User: A tryptophan lies in a loop at the site this minibinder faces. The target is an Actinomycetota protein of the pyridoxamine 5'-phosphate oxidase family.

Target sequence: MSTLAESASAFVETAHRVVWAAVATVDPDGRPRSRVLHPIWEWDGESLVGWIGTGQTSVKADALAGTPFVSVNYWDATQDVATAECAATWCTDIETRRKVWDMYVNAAPPLGYDPSVIPGWESAESDAFSVLRLDPYRLRAFPGTMLVEGTGVVHSWRSAEH

Starting binder, 86 residues: SSEAVRRLRRYLRQNGDDDPGLLLLFLDGALSQPGNSEYDDVAIELLRRLFKKPKNRDYVISVIEEHPDISPRVQQVFEELLQKYS

The two are predicted to dock like this:
């Protein structure tokens, strides 16, 4: 079992390189559903928080209203894997929306993008611009070389409450 | 073409237009505002770009499935693309 700091650092390195994640929710009928989303992660040396700027589609909104948890999976052609199991919370406050907007604008492509290209997202204050906050309680990061060659460092972390 | 489509095209020229993830992100955003003419135009532009490559088509279907209330105009284009590339 790795420390949070070890696991978060390895997770973010893979996540911000791969960029696109399969994000799973649980529908109201108890069945899983996944889609590809674009999270951006904030590691401050003590806490890891994930952010997703996304539209509140009725499918995602219904799923999260009943089961406010997501599974996030990054995987690429080198067989690198990074996963996070998270509590998920919609954020409506303007300060969080502005912060997350600026994170996307300031990040280098392809992680960064201009959110105002999305219709209805004219600014961080736009009602259609929604932010999902992810609070991880489980992290995994393992290099593809562990799968292919049995080499590299595997990171795994779980919060004390989970 | 509408101003939203021209802005999209300019952004993609400057930042790359071969990343299917970016196009899927923009498609999801445009579909979250159904029935607005500019948003529908952007969605249609993105659908046509994404469907050119066979590897993207299942991802597009997945995005559409997240938006059960898409406008009739966008739905018609999606169905035409499915038929053309079936």
């Amino acid at each position: 079992m790795s420390t949070l700091a070890e696991s978060a650092s390895a997770f973010v390195e893979t996540a911000h390189r791969v960029v696109w994640a399969a994000v799973a929710t649980v529908d109201p009928d108890g069945r899983p559903r996944s889609r590809v989303l674009h999270p951006i992660w904030e590691w401050d040396g003590e806490s890891l928080v994930g952010w997703i700027g996304t539209g509140q589609t009725s499918v995602k909104a219904d799923a999260l209203a009943g089961t406010p948890f997501v599974s996030v999976n990054y995987w690429d052609a080198t067989q690198d894997v990074a996963t996070a199991e998270c509590a998920a919370t919609w954020c409506t406050d303007i300060e969080t929306r502005r912060k997350v907007w600026d994170m996307y604008v300031n990040a280098a492509p392809p992680l960064g993008y201009d959110p105002s290209v999305i219709p209805g997202w004219e600014s961080a204050e736009s009602d259609a611009f929604s932010v999902l906050r992810l609070d991880p309680y489980r992290l995994r990061a393992f290099p593809g070389t562990m799968l292919v060659e049995g080499t590299g460092v595997v990171h795994s972390w779980r919060s004390a409450e989970h | 073409s509408s101003e939203a489509v021209r802005r999209l095209r300019r952004y993609l020229r400057q930042n790359g237009d071969d990343d299917p993830g970016l196009l899927l992100l923009f498609l999801d955003g445009a579909l979250s505002q159904p029935g607005n003419s500019e948003y529908d135009d952007v969605a249609i532009e993105l659908l046509r770009r994404l469907f050119k490559k066979p590897k993207n088509r299942d991802y597009v279907i997945s995005v559409i499935e997240e938006h059960p209330d898409i406008s009739p105009r966008v739905q018609q284009v999606f169905e035409e693309l499915l038929q053309k590339y079936s």

What surrounds that tryptophan?

Expert: It is the target's W20. The site also includes the target's stretch from Y113 to E122, a strand carrying R33, R35 and V36, and a short helix with V59 and K60. All structures and outcomes here come from computation, not experiment. Each step makes substitutions in the binder and is compared with the baseline, the best design so far.

User: Binder V42 rests on target P119, and binder E65 grazes R33 and V59. What happens to binding with V42I and E65Y?

Expert: It is predicted to stay level, so the baseline stands. I42 has no steady contact, Y65 still only grazes, and binder Y11 loses target Y113 and D114. The extra bulk apparently finds nothing to grip.

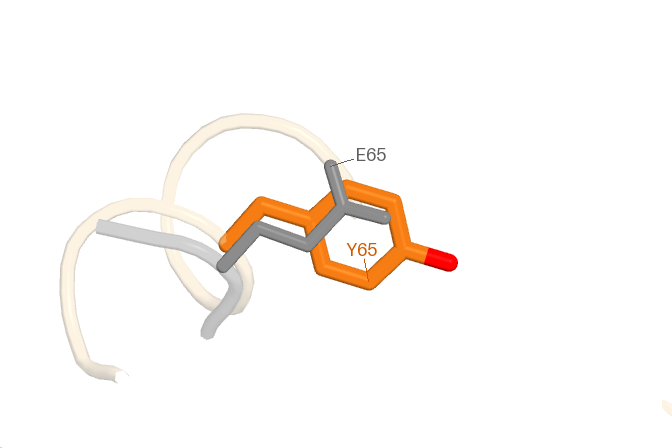
E65Y, with no target residue near enough to draw; close-ups show old side chains in gray, new ones in orange and target residues in blue. Dashes in these pictures mark polar contacts in a single prediction; the text counts only contacts that most of the models share.

User: In helix 2, L22 brushes target W20 and Y113, while F26 packs against Y113, V117 and I118. Do L22M and F26M tend to improve or spoil binding?

Expert: They are predicted to improve it, and both are kept. M22 settles against target Y113, and M26 against V117 and P119. Binder L25 gains I118 and binder P68 gains V59, though Y11 loses Y113 and D114. Flexible methionines may fit this hydrophobic surface more closely.

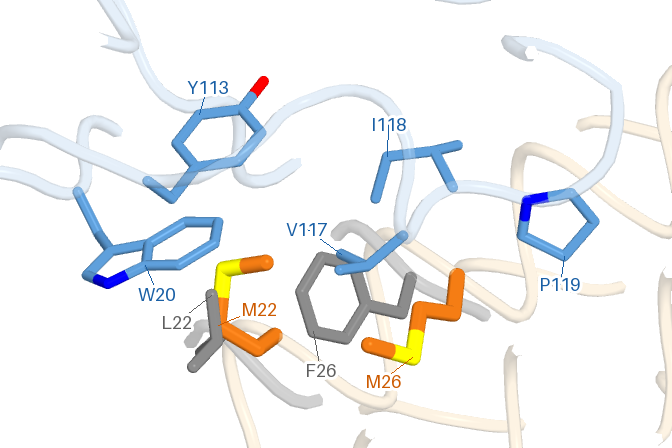
F26M and L22M with target W20, Y113, V117, I118 and P119.

User: Binder Y39 lies on target P119 and G120 and hydrogen-bonds to E122 and the G120 backbone. Binder E66 touches V59 and forms a salt bridge with R35. Is Y39L with E66K a downgrade?

Expert: Yes, a large predicted downgrade, with no reliable bound arrangement. Leucine cannot make the tyrosine's side-chain hydrogen bonds, and lysine would face the positive R35. Either could be responsible.

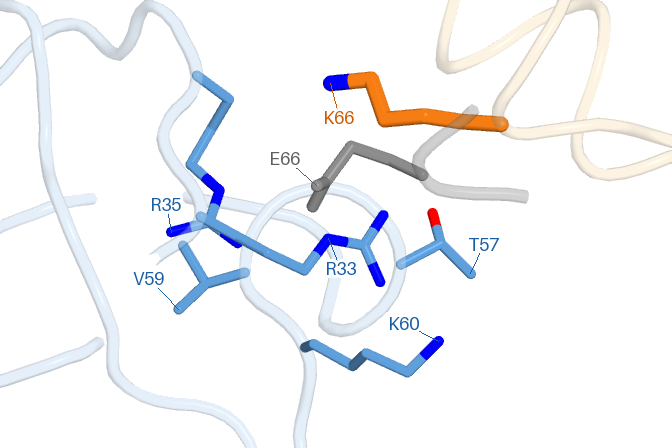
E66K with target R33, R35, T57, V59 and K60.

User: Binder E65 skims target R33 and V59, and E66 pairs with R35. Is binding enhanced by E65D and E66D?

Expert: Yes, in the prediction, and both join the baseline. The D65 backbone hydrogen-bonds to target R33, while D66 bridges to R35 and K60 and still touches V59. Binder Y59 regains its starting contact with V36. The shorter acids may place their charge better among these basic residues.

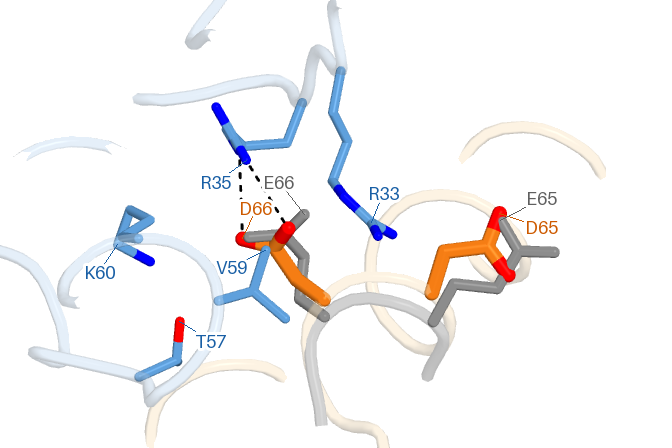
E66D and E65D with target R33, R35, T57, V59 and K60.

User: Binder Y59 leans on target V36, and S62 hydrogen-bonds to the target's S34 backbone. S1 and Q83 have no steady contact. How do S1M, Y59P, S62A and Q83K change binding?

Expert: They boost predicted binding, and all are carried forward. A62 packs against target R35, but M1, P59 and K83 have no lasting contact, and D66 loses K60. Alanine may let helix 4 nestle against the strand, though no substitution can be credited alone.

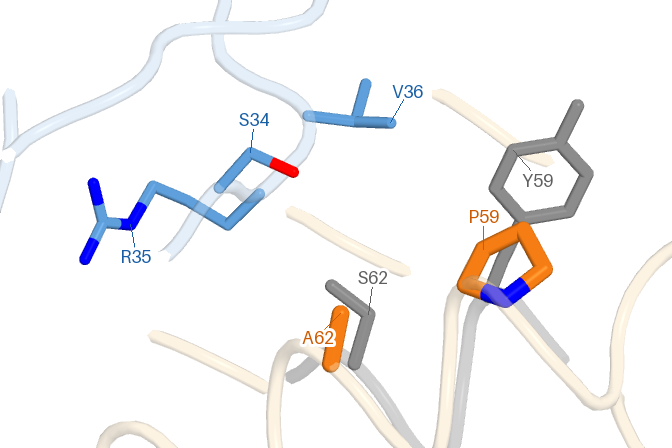
S62A and Y59P with target S34, R35 and V36.

User: Binder M26 covers target V117 and P119. G21 grazes W20, G29 grazes I118 and P119, and V42 grazes P119. What happens with G21S, M26E, G29V and V42I?

Expert: Binding probably deteriorates sharply, and the model cannot place the binder with confidence. Glutamate brings charge to a hydrophobic patch, and valine may crowd the space glycine leaves. V42I, tolerated earlier, seems a less likely cause.

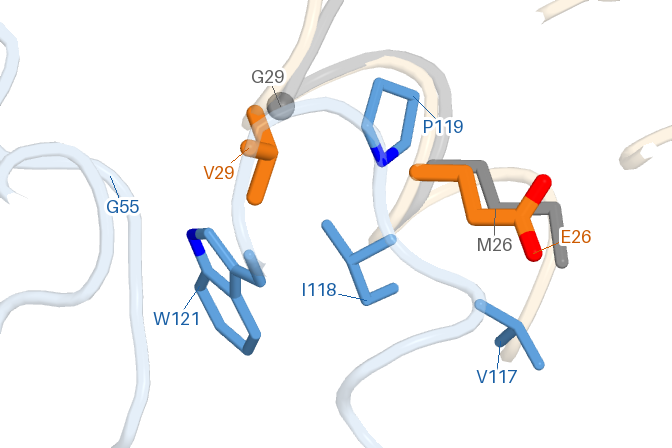
M26E and G29V with target G55, V117, I118, P119 and W121.

User: Binder L25 sits among target W20, Y113 and I118, and D19 just reaches W20. Do D19Q and L25K improve or spoil binding?

Expert: They are predicted to spoil it badly. K25 keeps those neighbours, adds W121 and hydrogen-bonds to the target's G53 backbone, while Q19 has no steady contact. Binder Q33 and D66 gain polar contacts, but M22 loses W20 and A62 loses R35. Burying lysine's charge plausibly costs more than the new contacts repay.

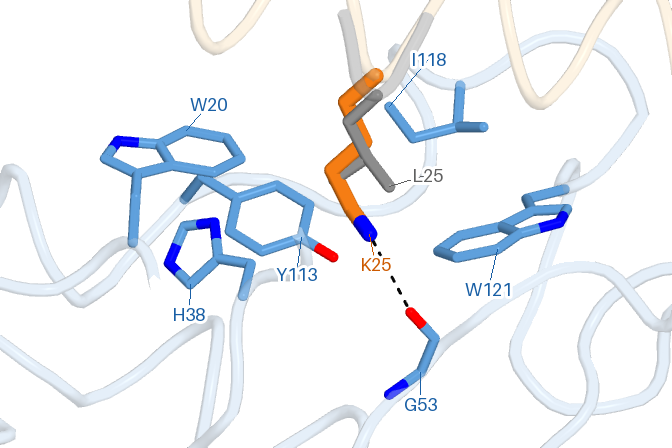
L25K with target W20, H38, G53, Y113, I118 and W121.

User: Binder L8, K55 and S71 make no steady contact in this baseline. Is the variant with L8A, K55E and S71A a downgrade?

Expert: No, a predicted upgrade, and it becomes the baseline. Binder A8 and A4 now meet target P119, R7 meets S116 and L24 meets V36, although M26 loses V117. E55 and A71 stay out of contact. A smaller residue at position 8 may let helix 1 approach the proline.

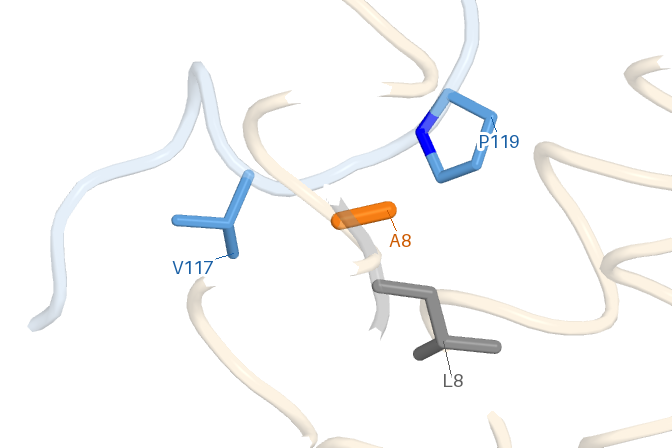
L8A with target V117 and P119.

User: Binder V42 is at the fringe of target P119, and L82 is off the interface. Is binding enhanced by V42I and L82A?

Expert: No, the prediction is essentially unaltered, and neither is kept. I42 remains marginal and A82 makes no contact. A new hydrogen bond from binder D19 to target W20 brings no evident benefit.

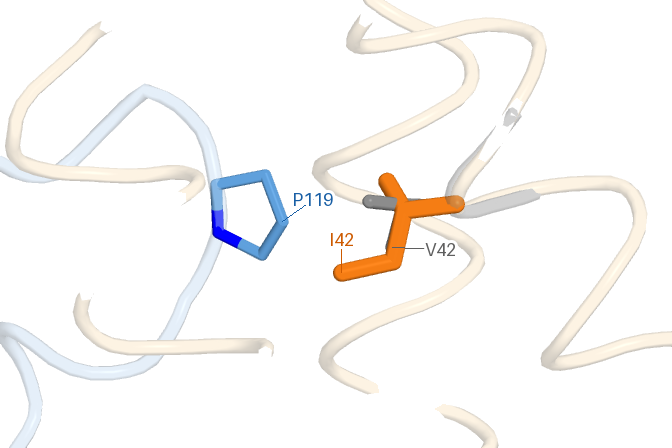
V42I with target P119.

User: Binder V5, S37 and I44 have no regular target partner. How do V5A, S37P and I44M change binding?

Expert: They erode predicted binding. The new residues have no partner either, and binder A4 loses target P119. The contacts explain little, and altered packing within the binder is one possibility.

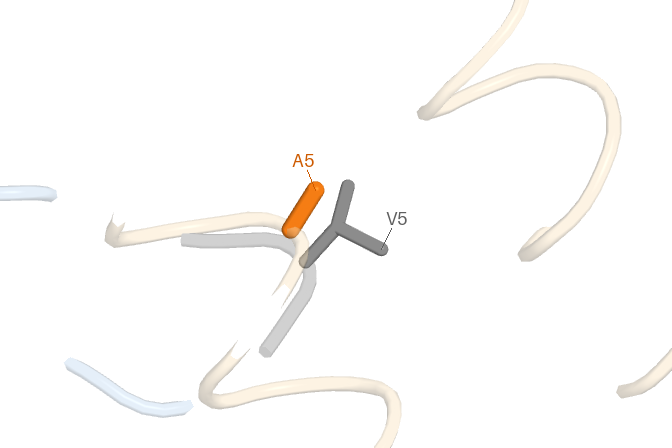
V5A, with no target residue close enough to draw.

User: Binder D18, P54 and V60 also lack steady contacts. What happens with D18A, P54A and V60A?

Expert: Binding probably stays level, and the baseline is unchanged. The alanines remain off the interface, which may be why they are tolerated.

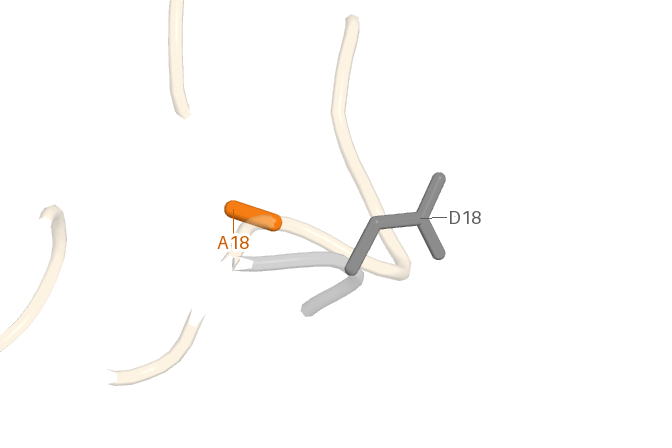
D18A, with no target residue in drawing range.

User: Binder A4 touches target P119, L25 lies against W20, Y113 and I118, D19 brushes W20, and Q14 has no partner. Do A4G, Q14E, D19N and L25Q improve or spoil binding?

Expert: They tend to spoil it in the model. Q25 keeps its neighbours and hydrogen-bonds to target H38 and Y113, while N19 and E14 change little. Binder G4 and A8 lose P119, and M26 loses I118. A polar residue may again suit position 25 poorly, and glycine may loosen helix 1.

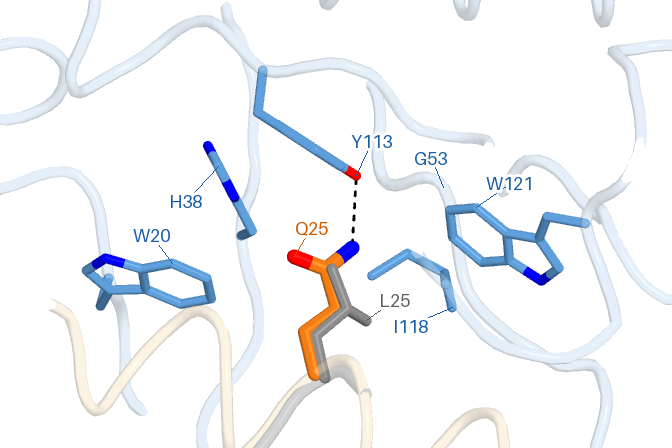
L25Q with target W20, H38, G53, Y113, I118 and W121.

User: Binder A8 and A30 both rest on target P119. Is A8S with A30F a downgrade?

Expert: Yes, a predicted downgrade. F30 keeps P119, but S8 only skims V117. Binder Y11 loses V117, and M26 loses I118 and P119. The bulky ring may push the target's loop away, or serine may be too polar here.

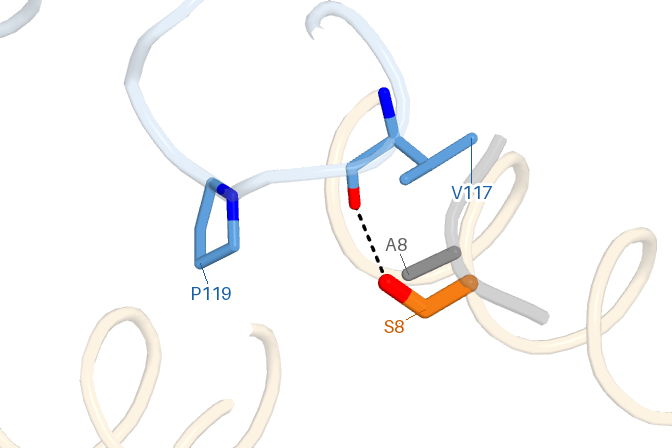
A8S with target V117 and P119.

User: Binder S37, K53 and L82 hold no steady contacts. Is binding enhanced by S37P, K53Y and L82A?

Expert: No, predicted binding is essentially unaltered, so the baseline stays. None gains a partner, and binder A4 loses target P119. Both S37P and that loss are tolerated here, which points toward V5A or I44M in the earlier decline.

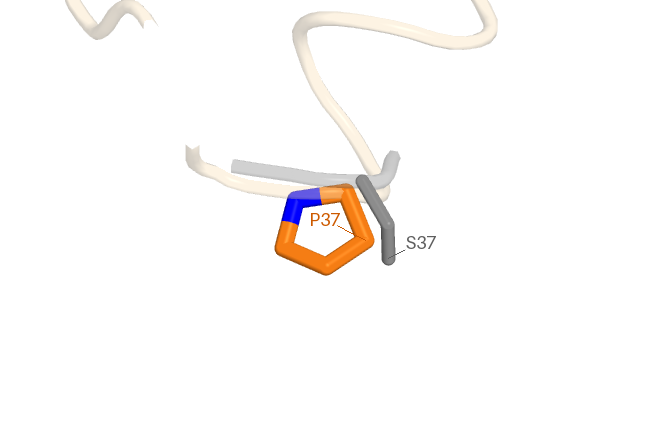
S37P, with no target residue near enough to show.

User: Binder A8 touches target P119, M26 touches I118 and P119, and D66 touches V59 and bridges to R35 and, in this baseline, K60. How do A8L, M26Q and D66E change binding?

Expert: They erode it in the prediction. L8 has no steady contact, Q26 lies against target V117, I118 and P119, and E66 keeps R35 and V59 but misses K60. Binder A4, R7 and L24 lose the contacts that arrived with A8. That supports a small residue at position 8, though the other substitutions may share the cost.

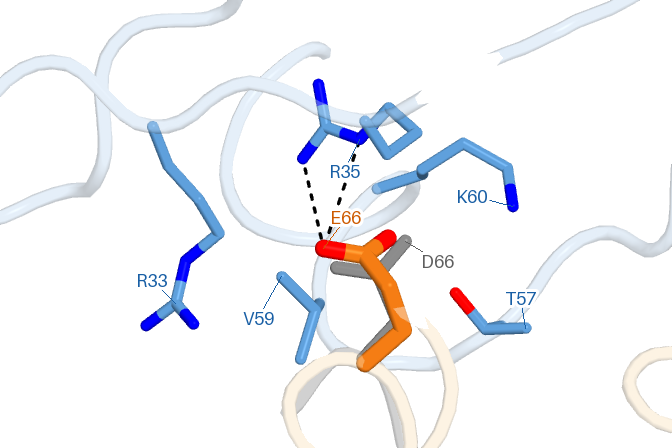
D66E with target R33, R35, T57, V59 and K60.

User: Binder G21 grazes target W20, L25 nestles among W20, Y113 and I118, and V42 grazes P119. What happens with G21H, L25F and V42I?

Expert: Binding probably deteriorates. H21 packs against target W20, I42 against P119, and F25 adds H38 and W121. Yet binder L24 loses V36, M26 loses I118 and A62 loses R35. The larger side chains may prop the surfaces apart.

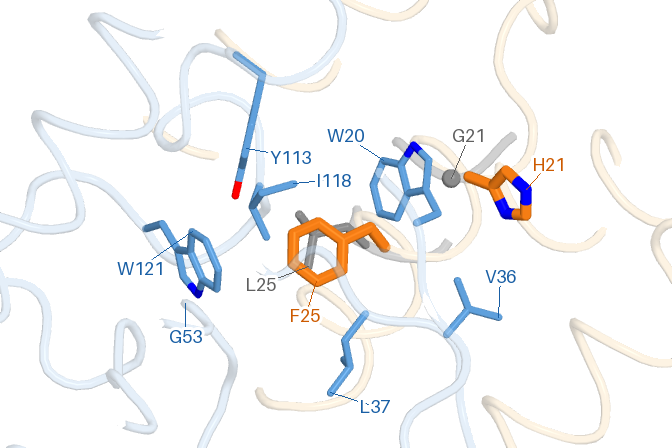
L25F and G21H with target W20, V36, L37, G53, Y113, I118 and W121.

User: Binder Q14 and L82 have no lasting contacts. Do Q14E and L82A improve or spoil binding?

Expert: They are expected to do neither, and are not kept. Both positions stay off the interface, and binder D19 again hydrogen-bonds to target W20 without apparent gain.

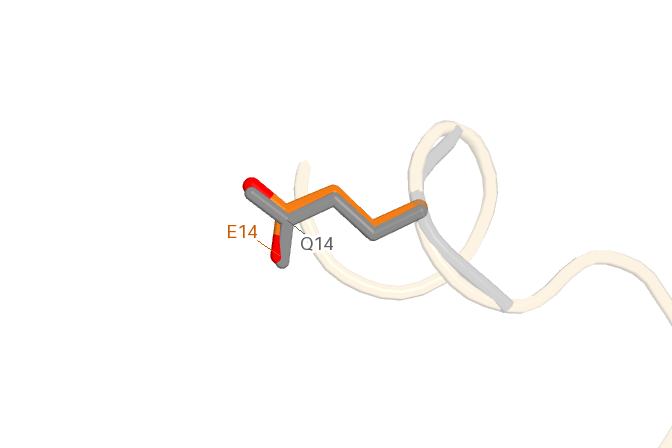
Q14E, with no target residue close enough to appear.

User: Binder D28 lightly touches target T54, G55, T57 and K60, and A30 sits on P119. Is D28P with A30D a downgrade?

Expert: Yes, a large predicted one, with no dependable binding position. Proline could disrupt helix 2, and aspartate would put charge against the target's proline ring.

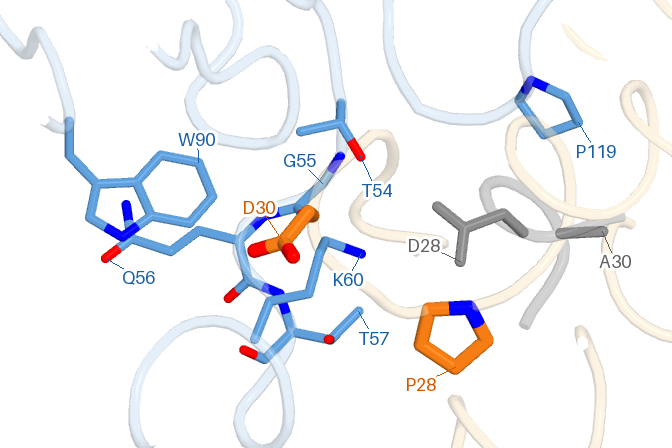
A30D and D28P laid onto the earlier design's pose, with target T54, G55, Q56, T57, K60, W90 and P119.

User: Which design comes out best?

Expert: The baseline carrying L22M, F26M, E65D, E66D, S1M, Y59P, S62A, Q83K, L8A, K55E and S71A. It is predicted to bind far better than the start, with a confidently modelled interface.

Final sequence: MSEAVRRARRYLRQNGDDDPGMLLLMLDGALSQPGNSEYDDVAIELLRRLFKKPENRDPVIAVIDDHPDIAPRVQQVFEELLKKYS

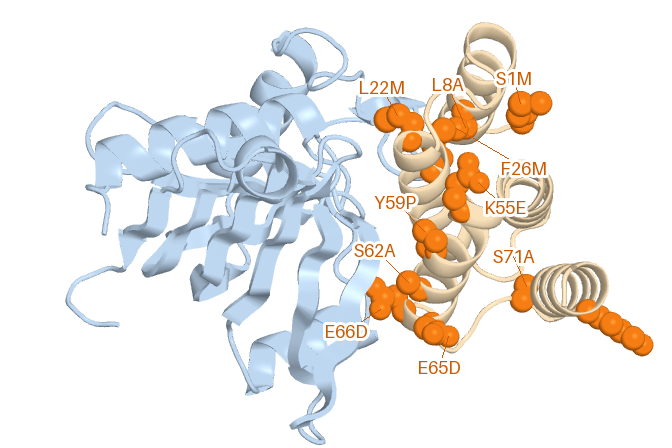
The final complex, with the target pale blue, the binder pale orange and side chains that differ from the start as orange spheres.

User: What does this target want from a binder?

Expert: The predictions favor medium-sized hydrophobic side chains on helix 2, with M22, L25 and M26 covering target W20, Y113, I118 and P119. Around P119 they favor small alanines at binder positions 4, 8 and 30, plus Y39, which also hydrogen-bonds to the target's G120 backbone. On the basic side they favor binder A62 against R35, D65 beside R33, and D66 pairing with R35 and K60.

Most substitutions come in groups, so individual causes remain inferred. The predictions argue against charged or polar residues at binder positions 25, 26 and 30, extra bulk at 8, 21, 25, 29 and 30, lysine at 66, and proline within helix 2. Added contacts alone do not ensure better predicted binding, especially when they bury a charge or displace neighbouring contacts.